Biochemist: What surface does this minibinder cover? The target is a DNA polymerase beta domain protein region from Methanomicrobiaceae.

Target sequence: MYQMCRINIEESEGSFESLKLEIKRLAGKIRLRWNVERIILYGSVARGDYNEASDVDLLVVADFKERFHKRPGEIMEMTELPVEAICYTKEEFGEMLKRQNSFVCTILDEGILI

Starting binder, 67 residues: NEEEEEEDDEEDFRYMLRFFRRLVRRYPKEIMLDLVEDILRLSKLSESERRFMERMKRMVESMKNQQ

Co-folded model of the target and the binder:
């Protein structure tokens, strides 16, 4: 469906709920593929100020066996949503938390755990 | 095989470039440097990944300083 390549922003009572449901379905597919520690939705969709051009921004922490640069493509293939993913193993994410990485801290502060 | 895998790597790095270009428009230089430097600290980066991330570091360093 053409609309599956864009966020539906015809805001009425069901529009945002439909987007949340599609993101939840994607999270389920991710959990089937990898042993997931956490998935965080961030950016404009998490803040609720998104539009048709917005990306669905995800931070995914899981037991990835793929090299770092290959991980986002695996997720993008699972969905028609305009996903932009950054993907860390648990060890990688833990090191960034220990160092209080400002990007990671920002995502944890503004994001929604899903 | 190796030639097919190399084409896949280029596409994957193209996604990564798009990702970083979007982020540099959204986040201040300090946050982007933290991100890039921490990715460079990952012990399992391949040589091609490291060179790509070094290039991203230079891109972020060339961002205008904030007053």
């Amino acid at each position: 469906m053409y609309q599956m390549c864009r966020i539906n922003i015809e805001e009425s009572e069901g529009s945002f709920e439909s987007l949340k449901l599609e993101i939840k379905r994607l999270a389920g597919k991710i959990r089937l593929r990898w042993n997931v520690e956490r998935i965080i939705l961030y950016g404009s969709v998490a803040r609720g100020d998104y539009n048709e051009a917005s990306d669905v921004d995800l931070l995914v922490v899981a037991d990835f066996k793929e090299r770092f640069h290959k991980r986002p493509g695996e997720i993008m293939e699972m969905t028609e949503l305009p996903v932009e993913a950054i993907c860390y193993t648990k060890e990688e994410f833990g090191e960034m938390l220990k160092r209080q990485n400002s990007f990671v801290c920002t995502i944890l502060d503004e994001g929604i755990l899903i | 095989n190796e030639e097919e895998e190399e084409e896949d790597d280029e596409e994957d790095f193209r996604y990564m470039l798009r990702f970083f270009r979007r982020l540099v428009r959204r986040y201040p230089k300090e946050i982007m440097l933290d991100l890039v430097e921490d990715i460079l600290r990952l012990s399992k980066l391949s040589e091609s990944e490291r060179r790509f991330m070094e290039r991203m570091k230079r891109m972020v360093e060339s961002m205008k300083n904030q007053q």

Structural biologist: It covers parts of several helices, strands and loops. The target offers hydrophobic side chains at Phe68, Ile86, Met96 and Phe103, an acidic patch at Asp55, Asp57 and Glu84, and a basic stretch from Arg67 to Lys70. The binder meets these mainly with its first two helices. All the structures and binding outcomes we discuss are computed, not measured.

Biochemist: What does R22K do in the binder's first helix?

Structural biologist: Predicted binding is essentially unchanged, so Arg22 stays. The arginine lies against target Asp55 and Glu84 and forms salt bridges with both, while lysine pairs with Asp55 and Asp57. Either positive side chain seems to suit this acidic patch.

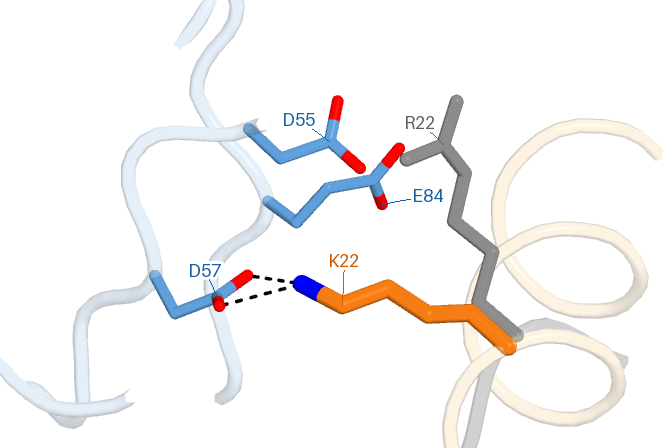
R22K beside target Asp55, Asp57 and Glu84, with the old side chain gray, the new one orange and target residues blue. In every panel, a dashed line is a polar contact in that particular model; the discussion ignores those that don't recur across predictions.

Biochemist: And Y27K, in the loop after that helix?

Structural biologist: It ranks far lower than the running best. Binder Tyr27 rests against target Phe103 and Thr106 and hydrogen bonds to Glu110, whereas lysine only grazes Thr106. The site probably favors tyrosine's combination of a broad ring and a polar tip.

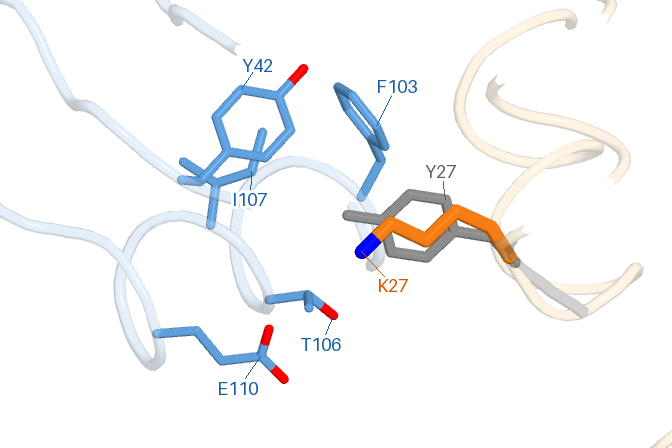
Y27K with target Phe103, Thr106 and Glu110.

Biochemist: How does I39Y fare in the second helix?

Structural biologist: Predicted affinity is lower. Binder Ile39 touches target Phe68, and tyrosine reaches Ile86 and Tyr88 as well. Further packing appears elsewhere, though binder Glu49 loses its hydrogen bond to the backbone of target His69. The added contacts don't explain the decline; perhaps the larger ring shifts the fit.

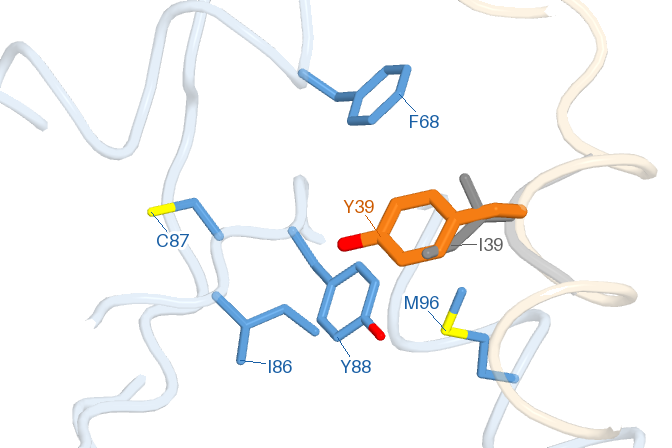
I39Y with target Phe68, Ile86 and Tyr88.

Biochemist: What about R41G, further along that helix?

Structural biologist: Computed binding goes down. Binder Arg41 leans against target Arg99 despite their shared positive charge. Glycine removes that repulsion and makes a backbone hydrogen bond to Arg99, but it gives up the side-chain packing and tends to weaken helices, which may cost more.

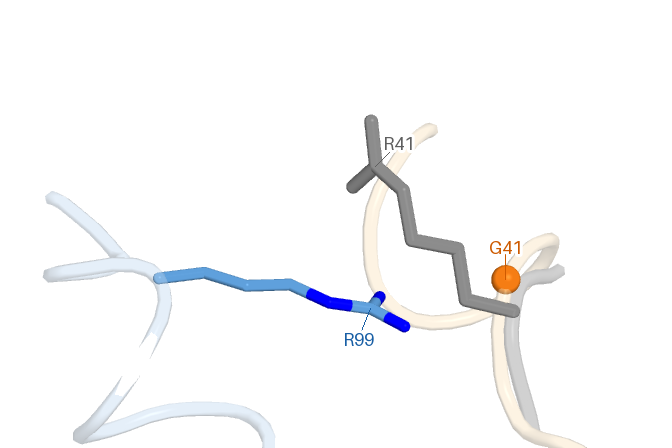
R41G beside target Arg99.

Biochemist: What happens with L35V, also in the second helix?

Structural biologist: Predicted binding is reduced. Binder Leu35 spans target Ile86 and Phe103, while valine reaches only Phe103. Binder hydrogen bonds to the target backbone at Ser102 and His69 also disappear. Valine may be too short to seat the helix as well.

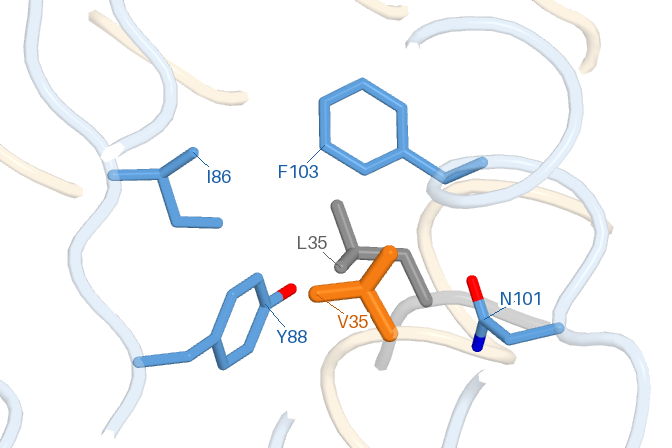
L35V with target Ile86 and Phe103.

Biochemist: Back at binder position 39, what does I39V do?

Structural biologist: It ranks lower. Valine touches target Phe68 just as isoleucine does, so the contacts offer no clear explanation. With both a smaller and a larger replacement falling behind, I infer that isoleucine is close to the preferred size.

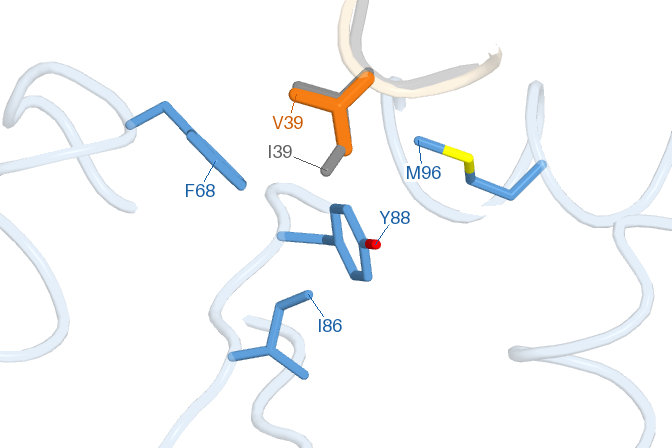
I39V with target Phe68, Ile86, Tyr88 and Met96.

Biochemist: And its neighbor, with D38T?

Structural biologist: That edit is predicted to destabilize the complex. Binder Asp38 nestles against target Met96 and Asn101, hydrogen bonds to Asn101 and forms a salt bridge with Arg99. Threonine keeps the Met96 contact and the hydrogen bond, so the likely cost is the lost charge pair, along with looser packing at Asn101.

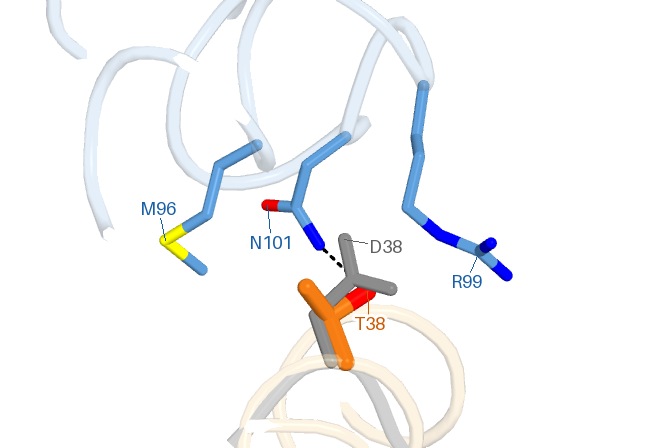
D38T with target Met96, Arg99 and Asn101.

Biochemist: How does R26Y compare, at the end of the first helix?

Structural biologist: It ranks about level with the running best and isn't kept. Binder Arg26 only brushes target Asp57, and tyrosine finds no lasting partner. This position appears to contribute little to the interface.

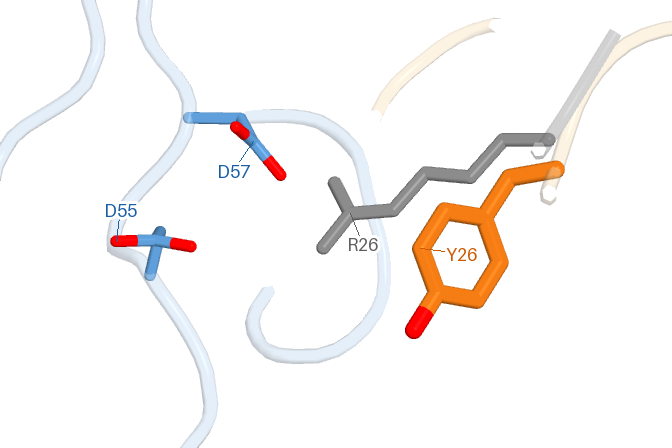
R26Y with target Asp55 and Asp57.

Biochemist: What does E49R do in the third helix?

Structural biologist: Computed binding goes down sharply. Binder Glu49 lies against target His69, hydrogen bonding to its side chain and to the backbone of Phe68 and His69. The variant can't be placed reliably on the target, so its contacts are unknown. Repulsion from the basic stretch around target Arg67 is one plausible cause.

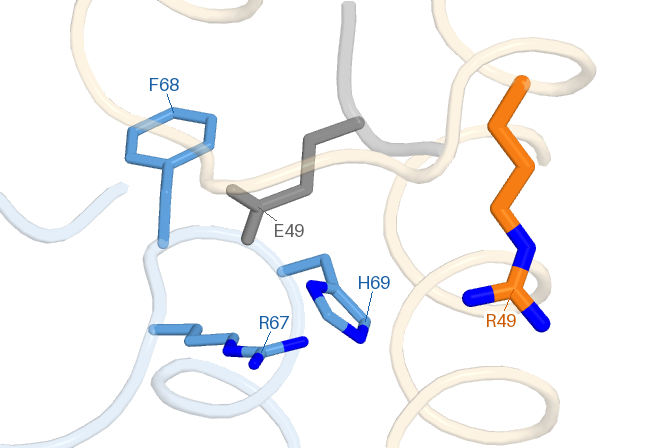
E49R, with the variant laid onto the earlier design's pose, beside target Arg67, Phe68 and His69.

Biochemist: And I31H, early in the second helix?

Structural biologist: Predicted affinity is lower. Both side chains sit against target Ser102 and Phe103, and histidine adds a hydrogen bond to Thr106. That bond may not repay the cost of stripping water from a polar ring next to a hydrophobic surface.

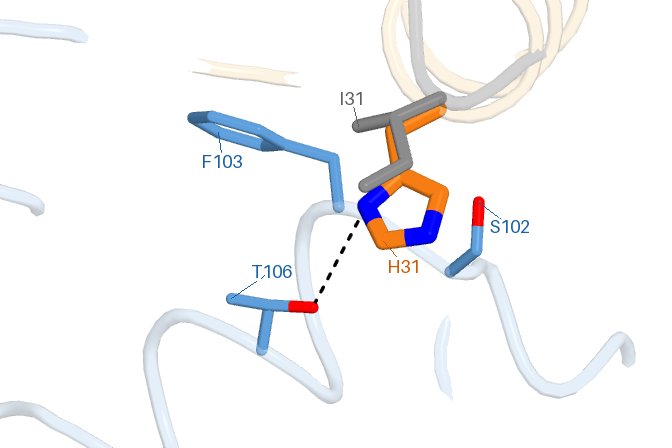
I31H with target Ser102, Phe103 and Thr106.

Biochemist: What comes of D12M, near the start of the first helix?

Structural biologist: Predicted binding is reduced. Binder Asp12 contacts target His69 and Lys70, forming a salt bridge with the lysine. Methionine retains only the His69 contact, which suggests that engaging Lys70 matters.

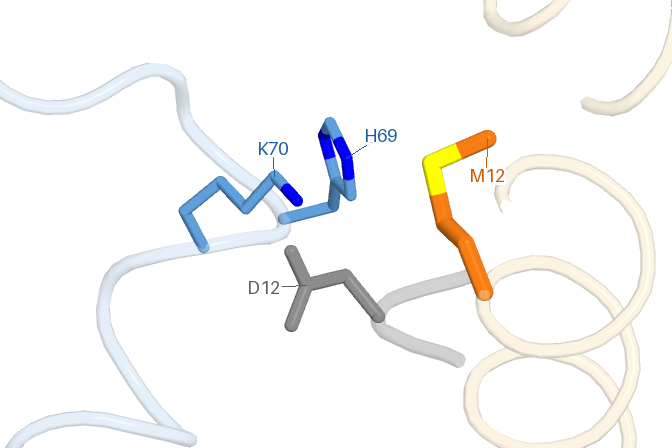
D12M beside target His69 and Lys70.

Biochemist: How about R18N, in the middle of that helix?

Structural biologist: Predicted affinity is about the same, and Arg18 stays. Its salt bridge to target Glu84 is lost, and asparagine makes no persistent contact. Binder Arg22 also pairs with Glu84, which may make this bridge dispensable.

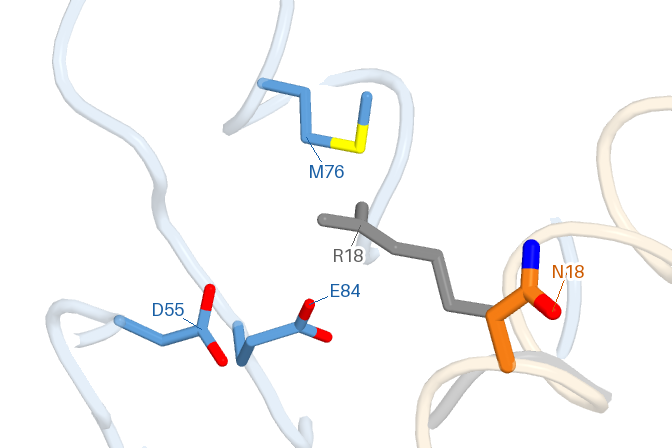
R18N with target Asp55, Met76 and Glu84.

Biochemist: Returning to binder position 12, what does D12Y give?

Structural biologist: The variant ranks lower. Tyrosine keeps contact with target His69 and Lys70 and adds Gly73, while binder Tyr27 gains contact with target Tyr42. Like methionine, though, it loses the salt bridge to Lys70. Both results point to negative charge being worth more here than bulk.

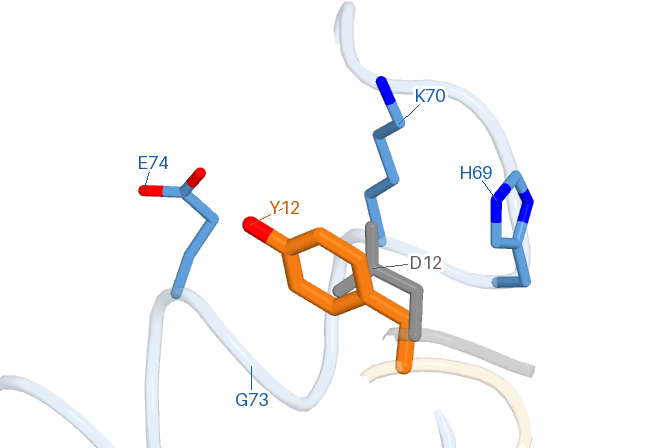
D12Y with target His69, Lys70 and Gly73.

Biochemist: And L23F, late in the first helix?

Structural biologist: Computed binding goes down. Binder Leu23 meets target Phe103, and phenylalanine touches both Phe103 and Tyr42. The contacts alone don't account for the result, although a rigid ring might fit less comfortably. The starting design is still the running best.

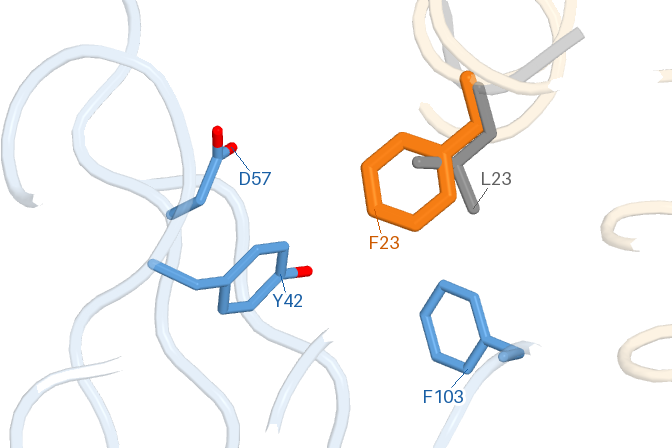
L23F with target Tyr42 and Phe103.

Biochemist: What does E49M do in the third helix?

Structural biologist: Predicted binding is improved, and this variant becomes the running best. Methionine gives up glutamate's hydrogen bonds but stays against target His69. It may cover that ring at a smaller cost in lost hydration, without bringing in arginine's positive charge.

Other contacts shift too, so the cause is uncertain. Binder Asp8 gains a hydrogen bond to target His69, and binder Tyr27 and Leu42 settle against target Glu110 and Glu95, respectively. Binder Asp9 loses its salt bridge to target Lys70, while binder Phe13 and Asp38 lose their packing with target His69 and Asn101.

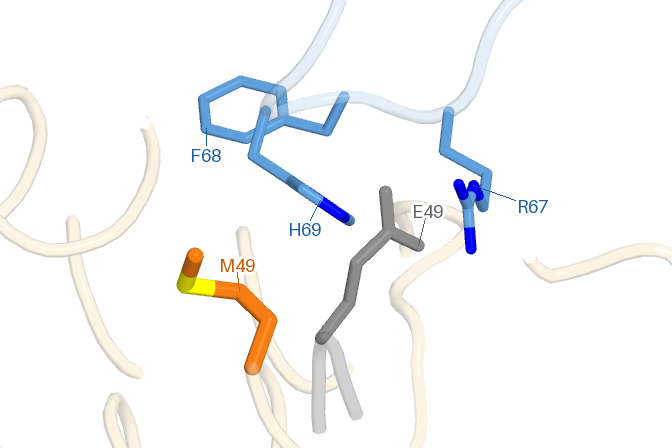
E49M with target Arg67, Phe68 and His69.

Biochemist: With Met49 carried forward, how does E6Y fare in the binder's opening loop?

Structural biologist: There is no appreciable change in predicted binding, so Glu6 stays. It makes a backbone hydrogen bond to target Arg67, whereas tyrosine has no settled contact. Binder Arg22 also loses its bridge to target Glu84. Neither interaction seems decisive here.

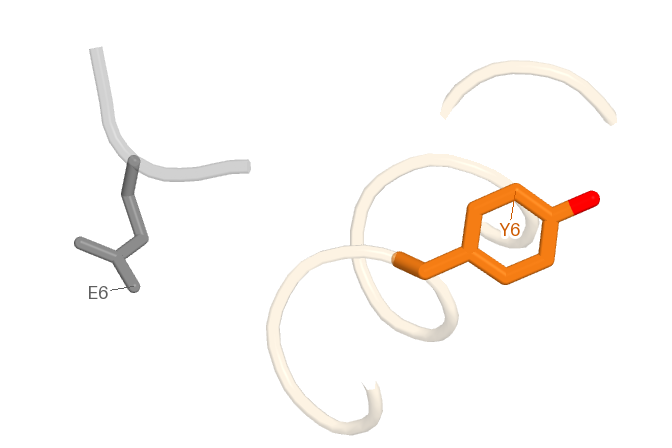
E6Y, with the old binder laid onto the new pose and no target residue close enough to draw.

Biochemist: What about Y15K, in the first helix?

Structural biologist: It ranks about the same and isn't adopted. In the running best, binder Tyr15 lies across target Pro72, Met76 and Glu84, hydrogen bonding to Glu84 and the Ala85 backbone. Lysine keeps only Met76. A new salt bridge from binder Glu5 to target Arg67 might compensate, but the contacts don't fully explain the tolerance.

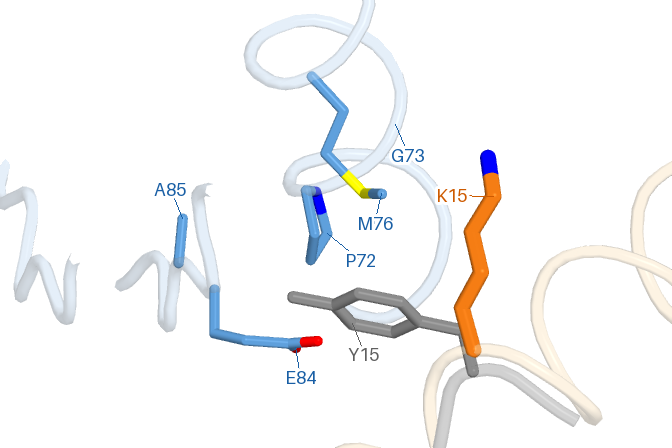
Y15K with target Pro72, Met76, Glu84 and Ala85.

Biochemist: And D9E, in the opening loop?

Structural biologist: Computed binding holds roughly steady, so Asp9 remains. Either acid only skims target Lys70, and the charge is conserved. A few contacts elsewhere drop out, including the hydrogen bond from binder Asp8 to target His69, at no evident cost.

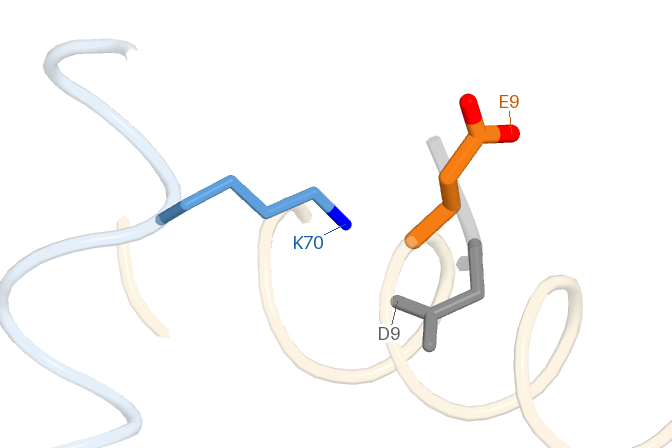
D9E beside target Lys70.

Biochemist: How does F19M fare in the first helix?

Structural biologist: It is predicted to stabilize the complex and is kept in the running best. Both phenylalanine and methionine rest against target Glu84 and Ile86, and binder Tyr27 loses its packing with target Glu110, so no new contact explains the gain. A flexible chain may follow the target's strand more closely than a ring does.

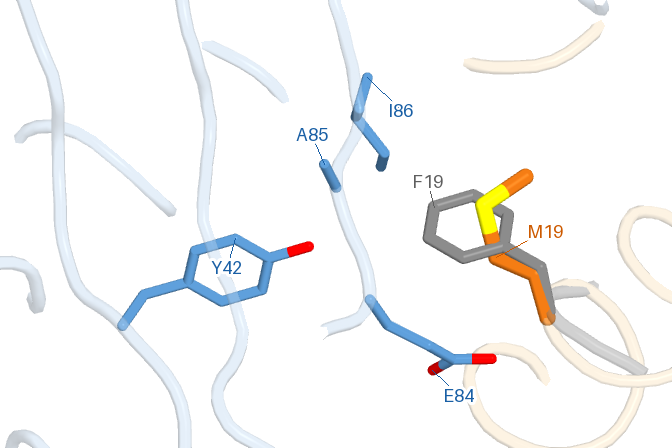
F19M with target Glu84, Ala85 and Ile86.

Biochemist: Which design is best overall?

Structural biologist: The one carrying F19M/E49M. It ranks far higher than the start, and its interface is predicted with confidence.

Final binder: NEEEEEEDDEEDFRYMLRMFRRLVRRYPKEIMLDLVEDILRLSKLSESMRRFMERMKRMVESMKNQQ

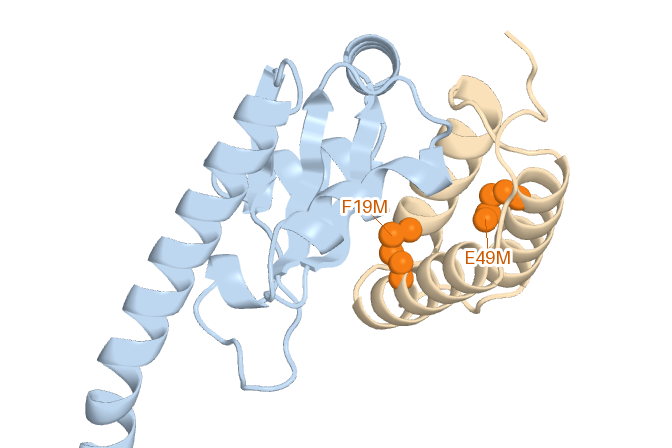
The final complex, with the target pale blue, the binder pale orange and the F19M/E49M side chains as orange spheres.

Biochemist: So what does this target want from a binder?

Structural biologist: The predictions favor well-fitted hydrophobic side chains in the center. That means binder Leu23, Ile31 and Leu35 around target Phe103, and binder Ile39 against target Phe68. Binder Tyr27 supplies both a ring for target Phe103 and a hydroxyl for Glu110. Methionine is preferred at binder position 19, over target Glu84 and Ile86, and at 49, against target His69.

Around that center, they favor acids at binder positions 12 and 38, facing target Lys70 and Arg99. Either arginine or lysine serves at binder position 22 by the acidic patch, while positions 6, 9, 15, 18 and 26 tolerate the replacements tried.

They disfavor extra aromatic bulk at binder positions 23 and 39, shortening to valine at 35 or 39, histidine at 31, glycine at 41, and neutral replacements at 12 or 38. The largest predicted penalties, and the edits most worth avoiding, are lysine at 27 and arginine at 49.